# Designing a minibinder against a bacterial virulence associated protein

Target, a bacterial virulence associated protein: MHQKSLRTPSNRRPTLPGEILVEEFLVPLGITQSAFSAHIGITAARLSEIIHGKRALTIDTALRFERALGMDAETWLRLQLSVDLYDAKHGELAKIAASIKPIKPQKTA

Starting binder: MIDLERLARMTNPEDAVFELAELYAPTDDEDAMYADANKVLELMGIEDPEEVARILARGFNAYRASRQ

Computed backbone of the complex, before any changes:
């Protein structure tokens, strides 16, 4: 419903790869999610889960997006990586930081 | 050879991507086009994956829309 803002604060959750898929590719091309999933050979349920952030974009699916849409799989995977890193740091970072100490250089004889 | 450094000095990255699409149109080599487009954005210092993806999509879509 609402128009998506192009400006986001640096601490907001990154945009999902599925949101980019819908906003920049499927909507402008006039392709439904159902038609797209059929075209690339994955189930509509799997595509819906990726679009809504319930399932991570895999290398296999990123390659299917590349073949169908032209944008390289690496760009698709970097979008997913950004989301995954954000989620880990905002849910796990404090625990990870508390449990791991930096390795310090040792002096030699 | 396409002069990626000249494209990277442009102010608007979507325009740089548009021009790259124009230059690649005779070759029909999308793999090379995307590789060069990513390189241009890297040279412009654009590292955020969302920004990269939107610039690539919008620049190439603007080119496709400009065709007869």
């Amino acid at each position: 419903m609402h128009q998506k803002s192009l400006r986001t604060p640096s601490n907001r959750r990154p945009t999902l790869p599925g949101e980019i898929l819908v906003e920049e590719f499927l909507v402008p091309l006039g392709i439904t999610q159902s038609a797209f999933s059929a075209h690339i050979g994955i189930t509509a349920a799997r595509l819906s889960e990726i679009i809504h952030g319930k399932r991570a974009l895999t290398i296999d699916t990123a390659l299917r997006f590349e073949r169908a849409l032209g944008m390289d799989a690496e760009t698709w995977l970097r979008l997913q990586l950004s989301v995954d890193l954000y989620d880990a740091k905002h849910g796990e970072l404090a625990k990870i930081a508390a449990s791991i100490k930096p390795i310090k250089p040792q002096k030699t004889a | 050879m396409i002069d990626l450094e000249r494209l990277a000095r442009m102010t608007n990255p979507e325009d740089a991507v548009f021009e790259l699409a124009e230059l690649y149109a005779p070759t029909d080599d999308e793999d090379a086009m995307y590789a060069d487009a990513n390189k241009v954005l890297e040279l412009m210092g654009i590292e955020d994956p969302e920004e990269v993806a939107r610039i690539l999509a919008r620049g190439f879509n603007a080119y496709r829309a400009s065709r007869q």

Every structure and binding outcome here is a computer prediction, not a measurement.

## Helix 4 and its neighbor

Round 1. The starting binder is the first incumbent, the design to beat. Its Pro49 rests against target Arg78 and Leu79, and its Ala57 against target Glu24 and Phe25. Will P49Q/A57Y let the binder engage the target more strongly in the model?

Result: No, far less strongly by prediction, so the incumbent stays. The variant cannot be placed reliably on the target. Tyrosine may be too large for alanine's space, or proline's compact ring may be missed; the pair does not separate these effects.

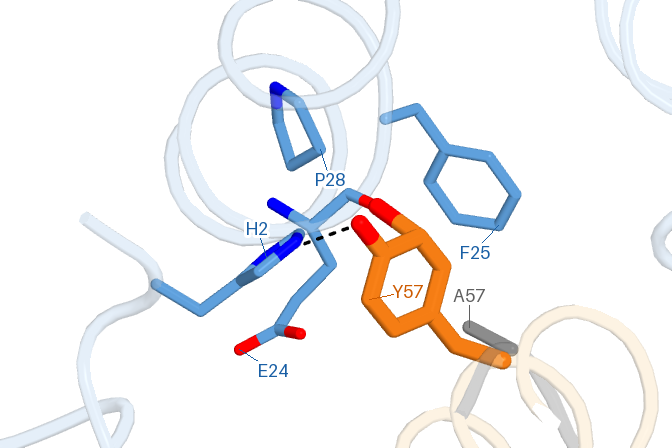
A57Y near target Glu24, Phe25 and Pro28, with the old side chain gray, the new one orange and target residues blue. The close-ups each come from a single predicted structure, whose polar contacts are dashed; some don't hold up in repeat predictions, and the text doesn't count them.

Round 2. Binder Arg54 lies against target Ile20 and Glu24 and forms salt bridges with Glu23 and Glu24, while binder Leu56 touches target Met71. Might the R54H/L56T variant be expected to bind more poorly?

Result: Yes, poorer binding is expected, and neither mutation is kept. His54 retains the packing and hydrogen-bonds to target Glu24 but forms no salt bridges, and Thr56 only grazes target Met71. New salt bridges, from binder Glu50 to target Arg12 and binder Arg58 to target Glu23, apparently cannot offset the lost charge and nonpolar contact.

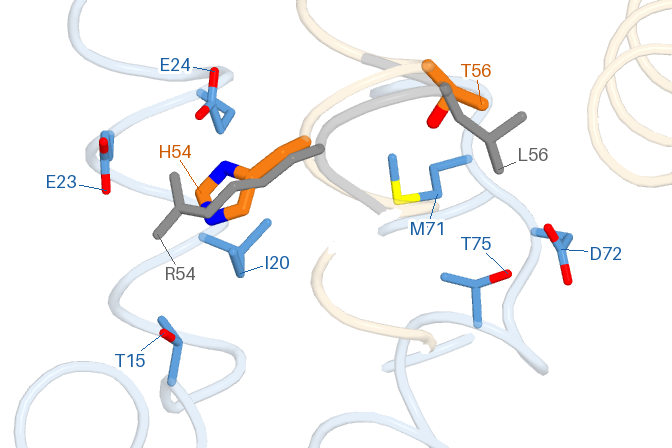
R54H/L56T with target Ile20, Glu23, Glu24 and Met71.

Round 3. Binder Glu50 touches and hydrogen-bonds to target Thr15, while binder Arg54 pairs with target Glu23 and Glu24. With E50D/R54M, is the binder predicted to become less sticky toward the target?

Result: Yes, it is computed to be far less sticky, and the incumbent stands. No dependable bound structure emerges. Methionine cannot form salt bridges, and the shorter aspartate may fall short of target Thr15, so either could contribute.

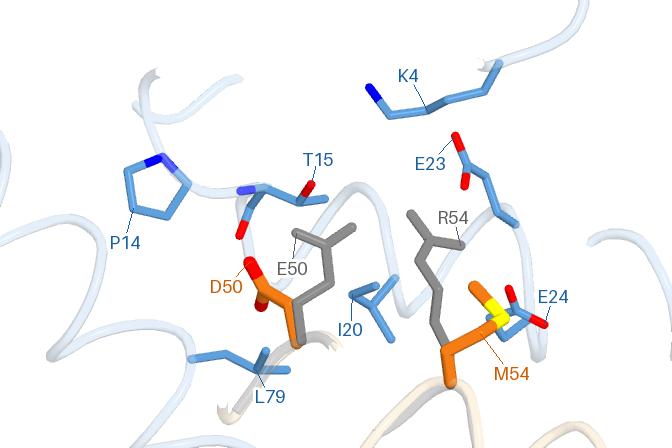
E50D/R54M laid onto the earlier design's pose, with target Thr15, Ile20, Glu23 and Glu24.

Round 4. Binder Pro49 meets target Arg78 and Leu79, and binder Ala53 nestles against target Met71 and Leu79. Will P49Q/A53W strengthen the modelled engagement?

Result: No, predicted engagement is much weaker, and the pair is dropped. The model finds no trustworthy fit. Tryptophan plausibly crowds a nonpolar spot suited to a methyl group, though replacing proline may also hurt.

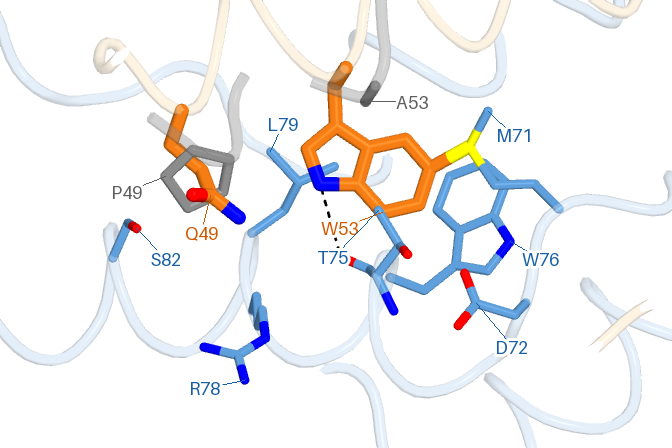
P49Q/A53W with target Met71, Thr75, Arg78 and Leu79.

Round 5. Binder Pro49 sits on target Arg78 and Leu79, and binder Arg54 reaches the target's acidic Glu23 and Glu24. Might P49L/R54E be expected to bind more poorly?

Result: Yes, far poorer binding is expected, leaving the incumbent in place. The new contacts are uncertain, but glutamate would put a negative charge beside the target's acids. Repulsion is a likely cost, on top of any from losing proline.

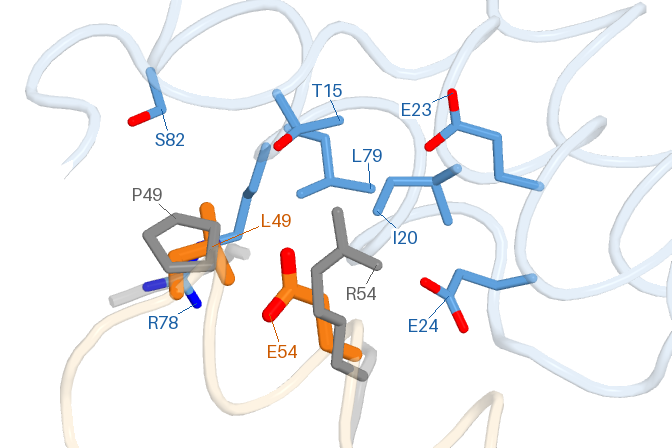
P49L/R54E with target Glu23, Glu24, Arg78 and Leu79.

Round 6. Binder Tyr34, on neighboring helix 3, leans on Gly70 and Met71 in a target loop, and binder Ala53 contacts target Met71 and Leu79. With Y34K/A53Y, does the modelled binder become less sticky?

Result: Yes, much less sticky by prediction, and both mutations are discarded. Without a reliable complex, one can only infer that losing the aromatic ring at position 34, adding one at position 53, or both spoil the fit.

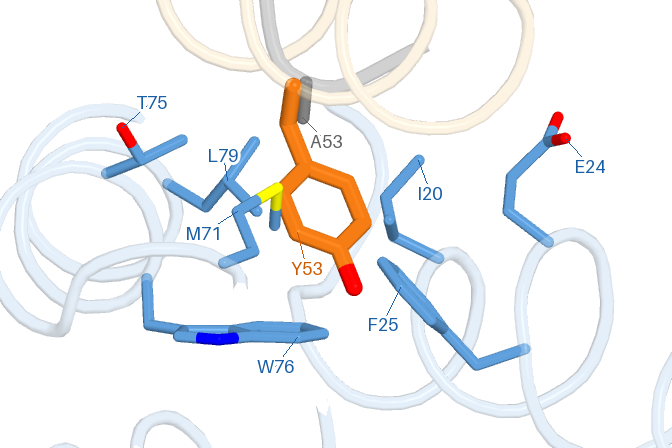
A53Y laid onto the earlier design's pose, with target Phe25, Met71 and Leu79.

## The C-terminal end of helix 4

Round 7. Binder Asn61 hydrogen-bonds to the backbone of target Glu24. Will N61H let the binder engage more strongly in the model?

Result: No, it is predicted to engage about as strongly, and the incumbent keeps Asn61. His61 gives up the hydrogen bond and settles against target Pro28, which seems an even trade.

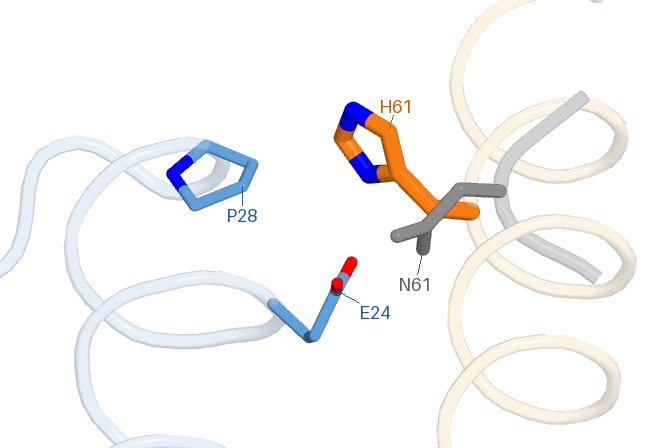
N61H with target Glu24 and Pro28.

Round 8. Binder Arg64 just brushes target Leu29. Might R64K be expected to bind more poorly?

Result: No; predicted binding is similar, and Arg64 stays. Lys64 makes no lasting contact with the target, but there was probably little to lose here.

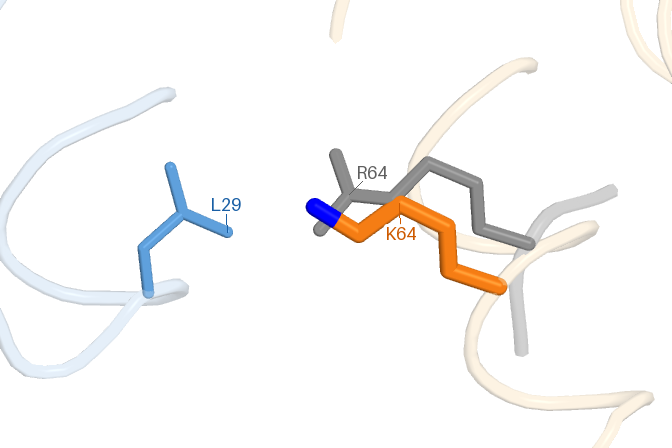
R64K with target Leu29.

Round 9. Binder Ala57 fits against target Glu24 and Phe25, while binder Arg64 skims target Leu29. With A57L/R64Y, is the binder expected to become less sticky?

Result: Yes, far less sticky in the prediction, so the incumbent holds. The bound arrangement is unresolved. As in round 1, a larger residue at position 57 may hold the helix off the target, although Tyr64 could share the blame.

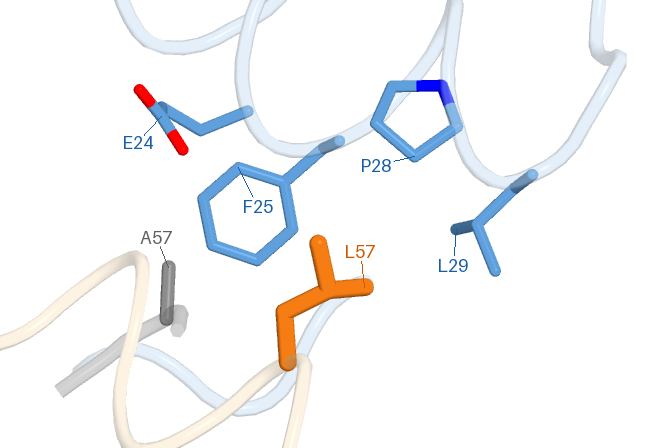
A57L with target Glu24, Phe25, Pro28 and Leu29.

## The N-terminal end of helix 4

Round 10. Binder Glu50 hydrogen-bonds to target Thr15, and binder Ala53 abuts target Met71 and Leu79. Will E50N/A53N give stronger modelled engagement?

Result: No, far weaker engagement is predicted, and the pair is set aside. The model cannot seat the binder with confidence. Asparagine is larger and more polar than alanine, probably a poor match for those nonpolar neighbors, and losing Glu50 may add to the cost.

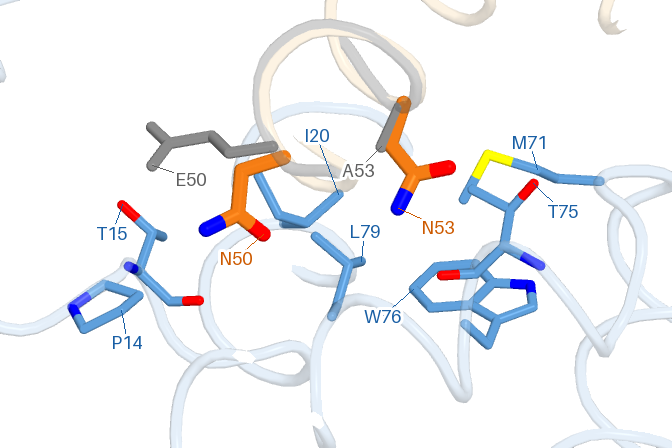
E50N/A53N laid onto the earlier design's pose, with target Thr15, Met71 and Leu79.

Round 11. Binder Glu50 still faces target Thr15, and binder Ala53 target Met71 and Leu79. Might E50V/A53R be expected to bind more poorly?

Result: Yes, much poorer binding is expected, with no credible placement, and the incumbent remains. Valine's side chain cannot hydrogen-bond, and arginine brings bulk and charge to position 53. The replacements for Ala53 differ in chemistry but are all larger, which suggests crowding, though each came with another mutation.

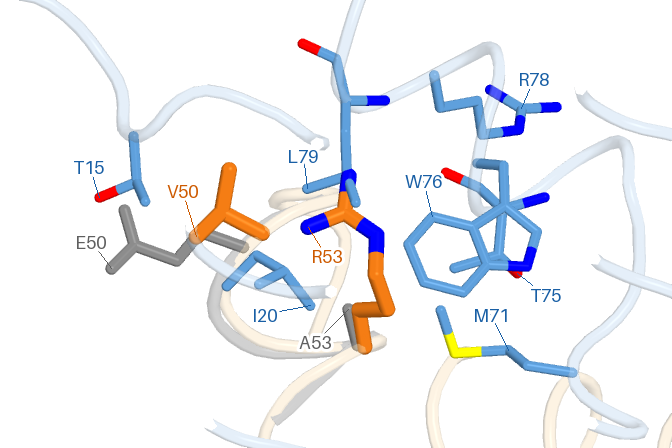
E50V/A53R laid onto the earlier design's pose, with target Thr15, Met71, Arg78 and Leu79.

## Around the target's Gly70 to Asp72 loop

Round 12. On binder helix 3, Ala32 has no persistent target contact, and Asn38 hydrogen-bonds to target Asp72. With A32G/N38H, does the modelled binder become less sticky?

Result: No, it is predicted to become stickier, and this variant is the new incumbent. His38 hydrogen-bonds to both target Asp72 and Thr75, while Gly32 stays out of contact. Binder Tyr34 gains a hydrogen bond to the backbone of target Gly70 and packing against Asp72, and binder Leu56 now meets target Thr75. Histidine's longer reach may help tie down this region, but its effect cannot be separated from glycine's.

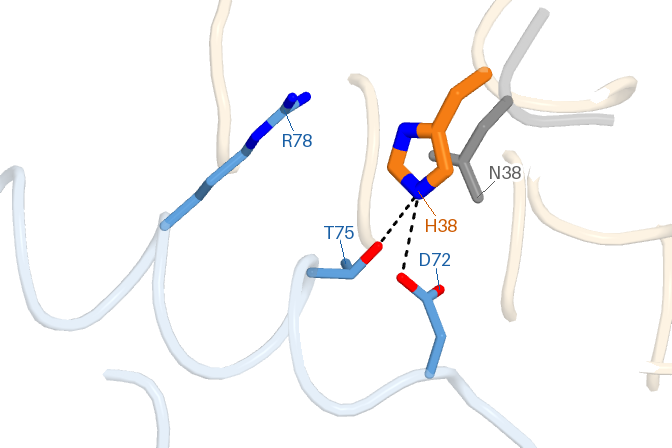
N38H with target Asp72, Thr75 and Arg78.

Round 13. In the new incumbent, Glu50 touches and hydrogen-bonds to target Thr15, and Leu56 rests on target Thr75. Will E50R/L56Y let the binder engage more strongly in the model?

Result: No, less strongly by prediction, so neither mutation is kept. Tyr56 presses against target Phe25, Gly70 and Met71 and hydrogen-bonds to the backbone of Leu69, Gly70 and Met71, while binder His38 gains packing against target Asp72. However, Arg50 only grazes target Thr15 and Leu79, binder Tyr34 loses its hold on target Met71, and binder Arg58 stops packing against target Glu24. The losses apparently outweigh the gains: one richly connected residue need not improve the whole interface.

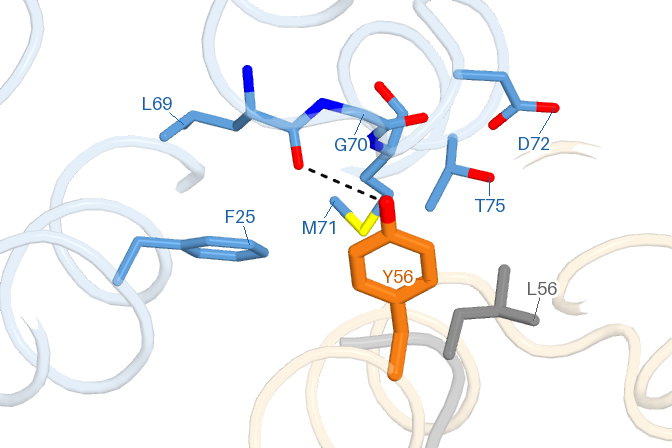
L56Y with target Phe25, Leu69, Gly70 and Met71.

## The contact face and the positions around it

Round 14. Binder Leu23, on helix 2, and Ile55, on helix 4, make no sustained contact with the target. Might L23Q/I55T be expected to bind more poorly?

Result: No; it is predicted to bind better, and both mutations join the incumbent. Neither new residue steadily touches the target. Binder Phe60 now lies against target Gly70 and Met71, and binder His38 against target Asp72. Binder Tyr34 loses its hydrogen bonds to the backbone of target Gly70 and Met71, along with its packing against Met71. The polar replacements may shift how the helices sit, but the contacts do not clearly explain the gain.

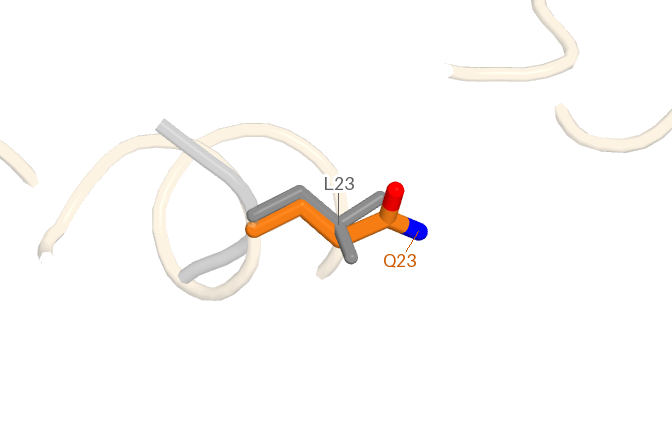
L23Q with the old binder laid onto the new pose and no target residue close enough to draw.

Round 15. Binder Leu56 now sits against target Met71, and binder Ala57 against target Glu24 and Phe25. With L56Y/A57H, is the binder predicted to become less sticky?

Result: Yes, it is computed to be far less sticky, and the incumbent is unchanged. No reliable complex emerges. Tyr56 still allowed a defined fit in round 13, so suspicion falls on enlarging Ala57, though the accompanying mutation and the incumbent both differ.

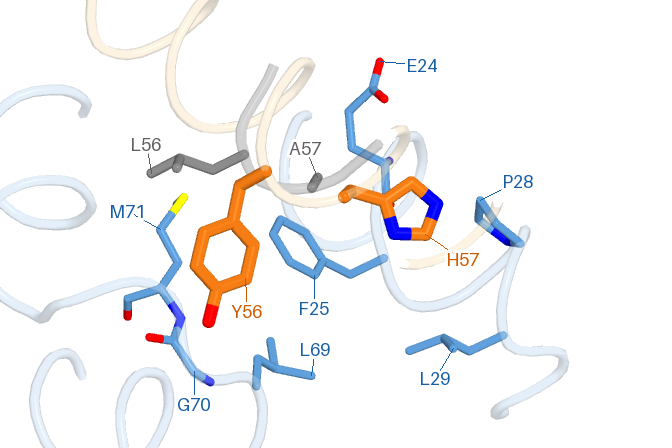
L56Y/A57H with target Glu24, Phe25, Gly70 and Met71.

Round 16. Binder Ala35, on helix 3, has no regular contact with the target. Will A35D let the binder engage more strongly in the model?

Result: Yes, stronger engagement is predicted, and A35D is carried forward. Asp35 makes no stable target contact either. Binder Tyr34 gains packing against target Glu66 and Met71, while binder His38 and Phe60 lose the packing gained in round 14. Binder Asp31 also comes near the like-charged target Glu66. This lone mutation earns the credit, perhaps by repositioning helix 3, but the mixed contact changes leave the reason open.

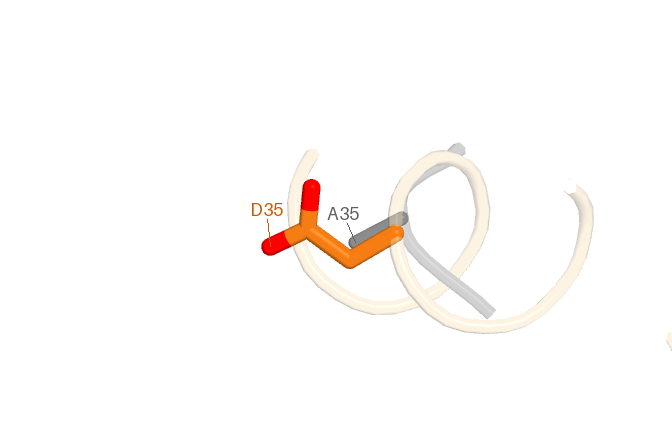
A35D with the old binder laid onto the new pose and no target residue near enough to show.

## The whole interface

The best design overall carries L23Q/A32G/A35D/N38H/I55T. It is predicted to bind far better than the starting binder, and its interface is modelled with confidence.

Its sequence: MIDLERLARMTNPEDAVFELAEQYAPTDDEDGMYDDAHKVLELMGIEDPEEVARTLARGFNAYRASRQ

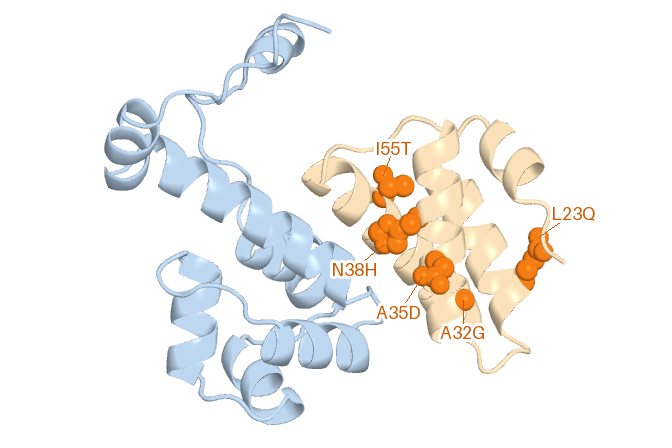
The whole final complex, with the target pale blue, the binder pale orange and side chains that differ from the start as orange spheres.

The predictions favor a binder whose helix 4 lies close against the target. That appears to call for small side chains at binder Ala53, facing target Met71 and Leu79, and at Ala57, facing target Glu24 and Phe25. Nearby, they favor keeping compact Pro49 against target Arg78 and nonpolar Leu56 against target Met71 and Thr75. Positive Arg54 and Arg58 complement the target's acidic Glu23 and Glu24 patch, and Glu50 supplies a hydrogen bond to target Thr15. These preferences are inferred from contacts and paired mutations, and Arg58 is never varied.

On binder helix 3, the favored design has aromatic Tyr34 over target Glu66 and the Gly70 to Asp72 loop, with His38 hydrogen-bonding to target Asp72 and Thr75. Away from direct contact, it carries Gly32 and the polar Gln23, Asp35 and Thr55, so such positions deserve attention too. Binder positions 61 and 64 tolerate histidine and lysine respectively in the starting design, although in the best design Arg64 hydrogen-bonds to the backbone of target Leu69 and Gly70 and may matter more.

The predictions argue against enlarging binder Ala53 or Ala57, removing or reversing the charge of Arg54, and, less certainly, replacing Pro49, Glu50 or Leu56.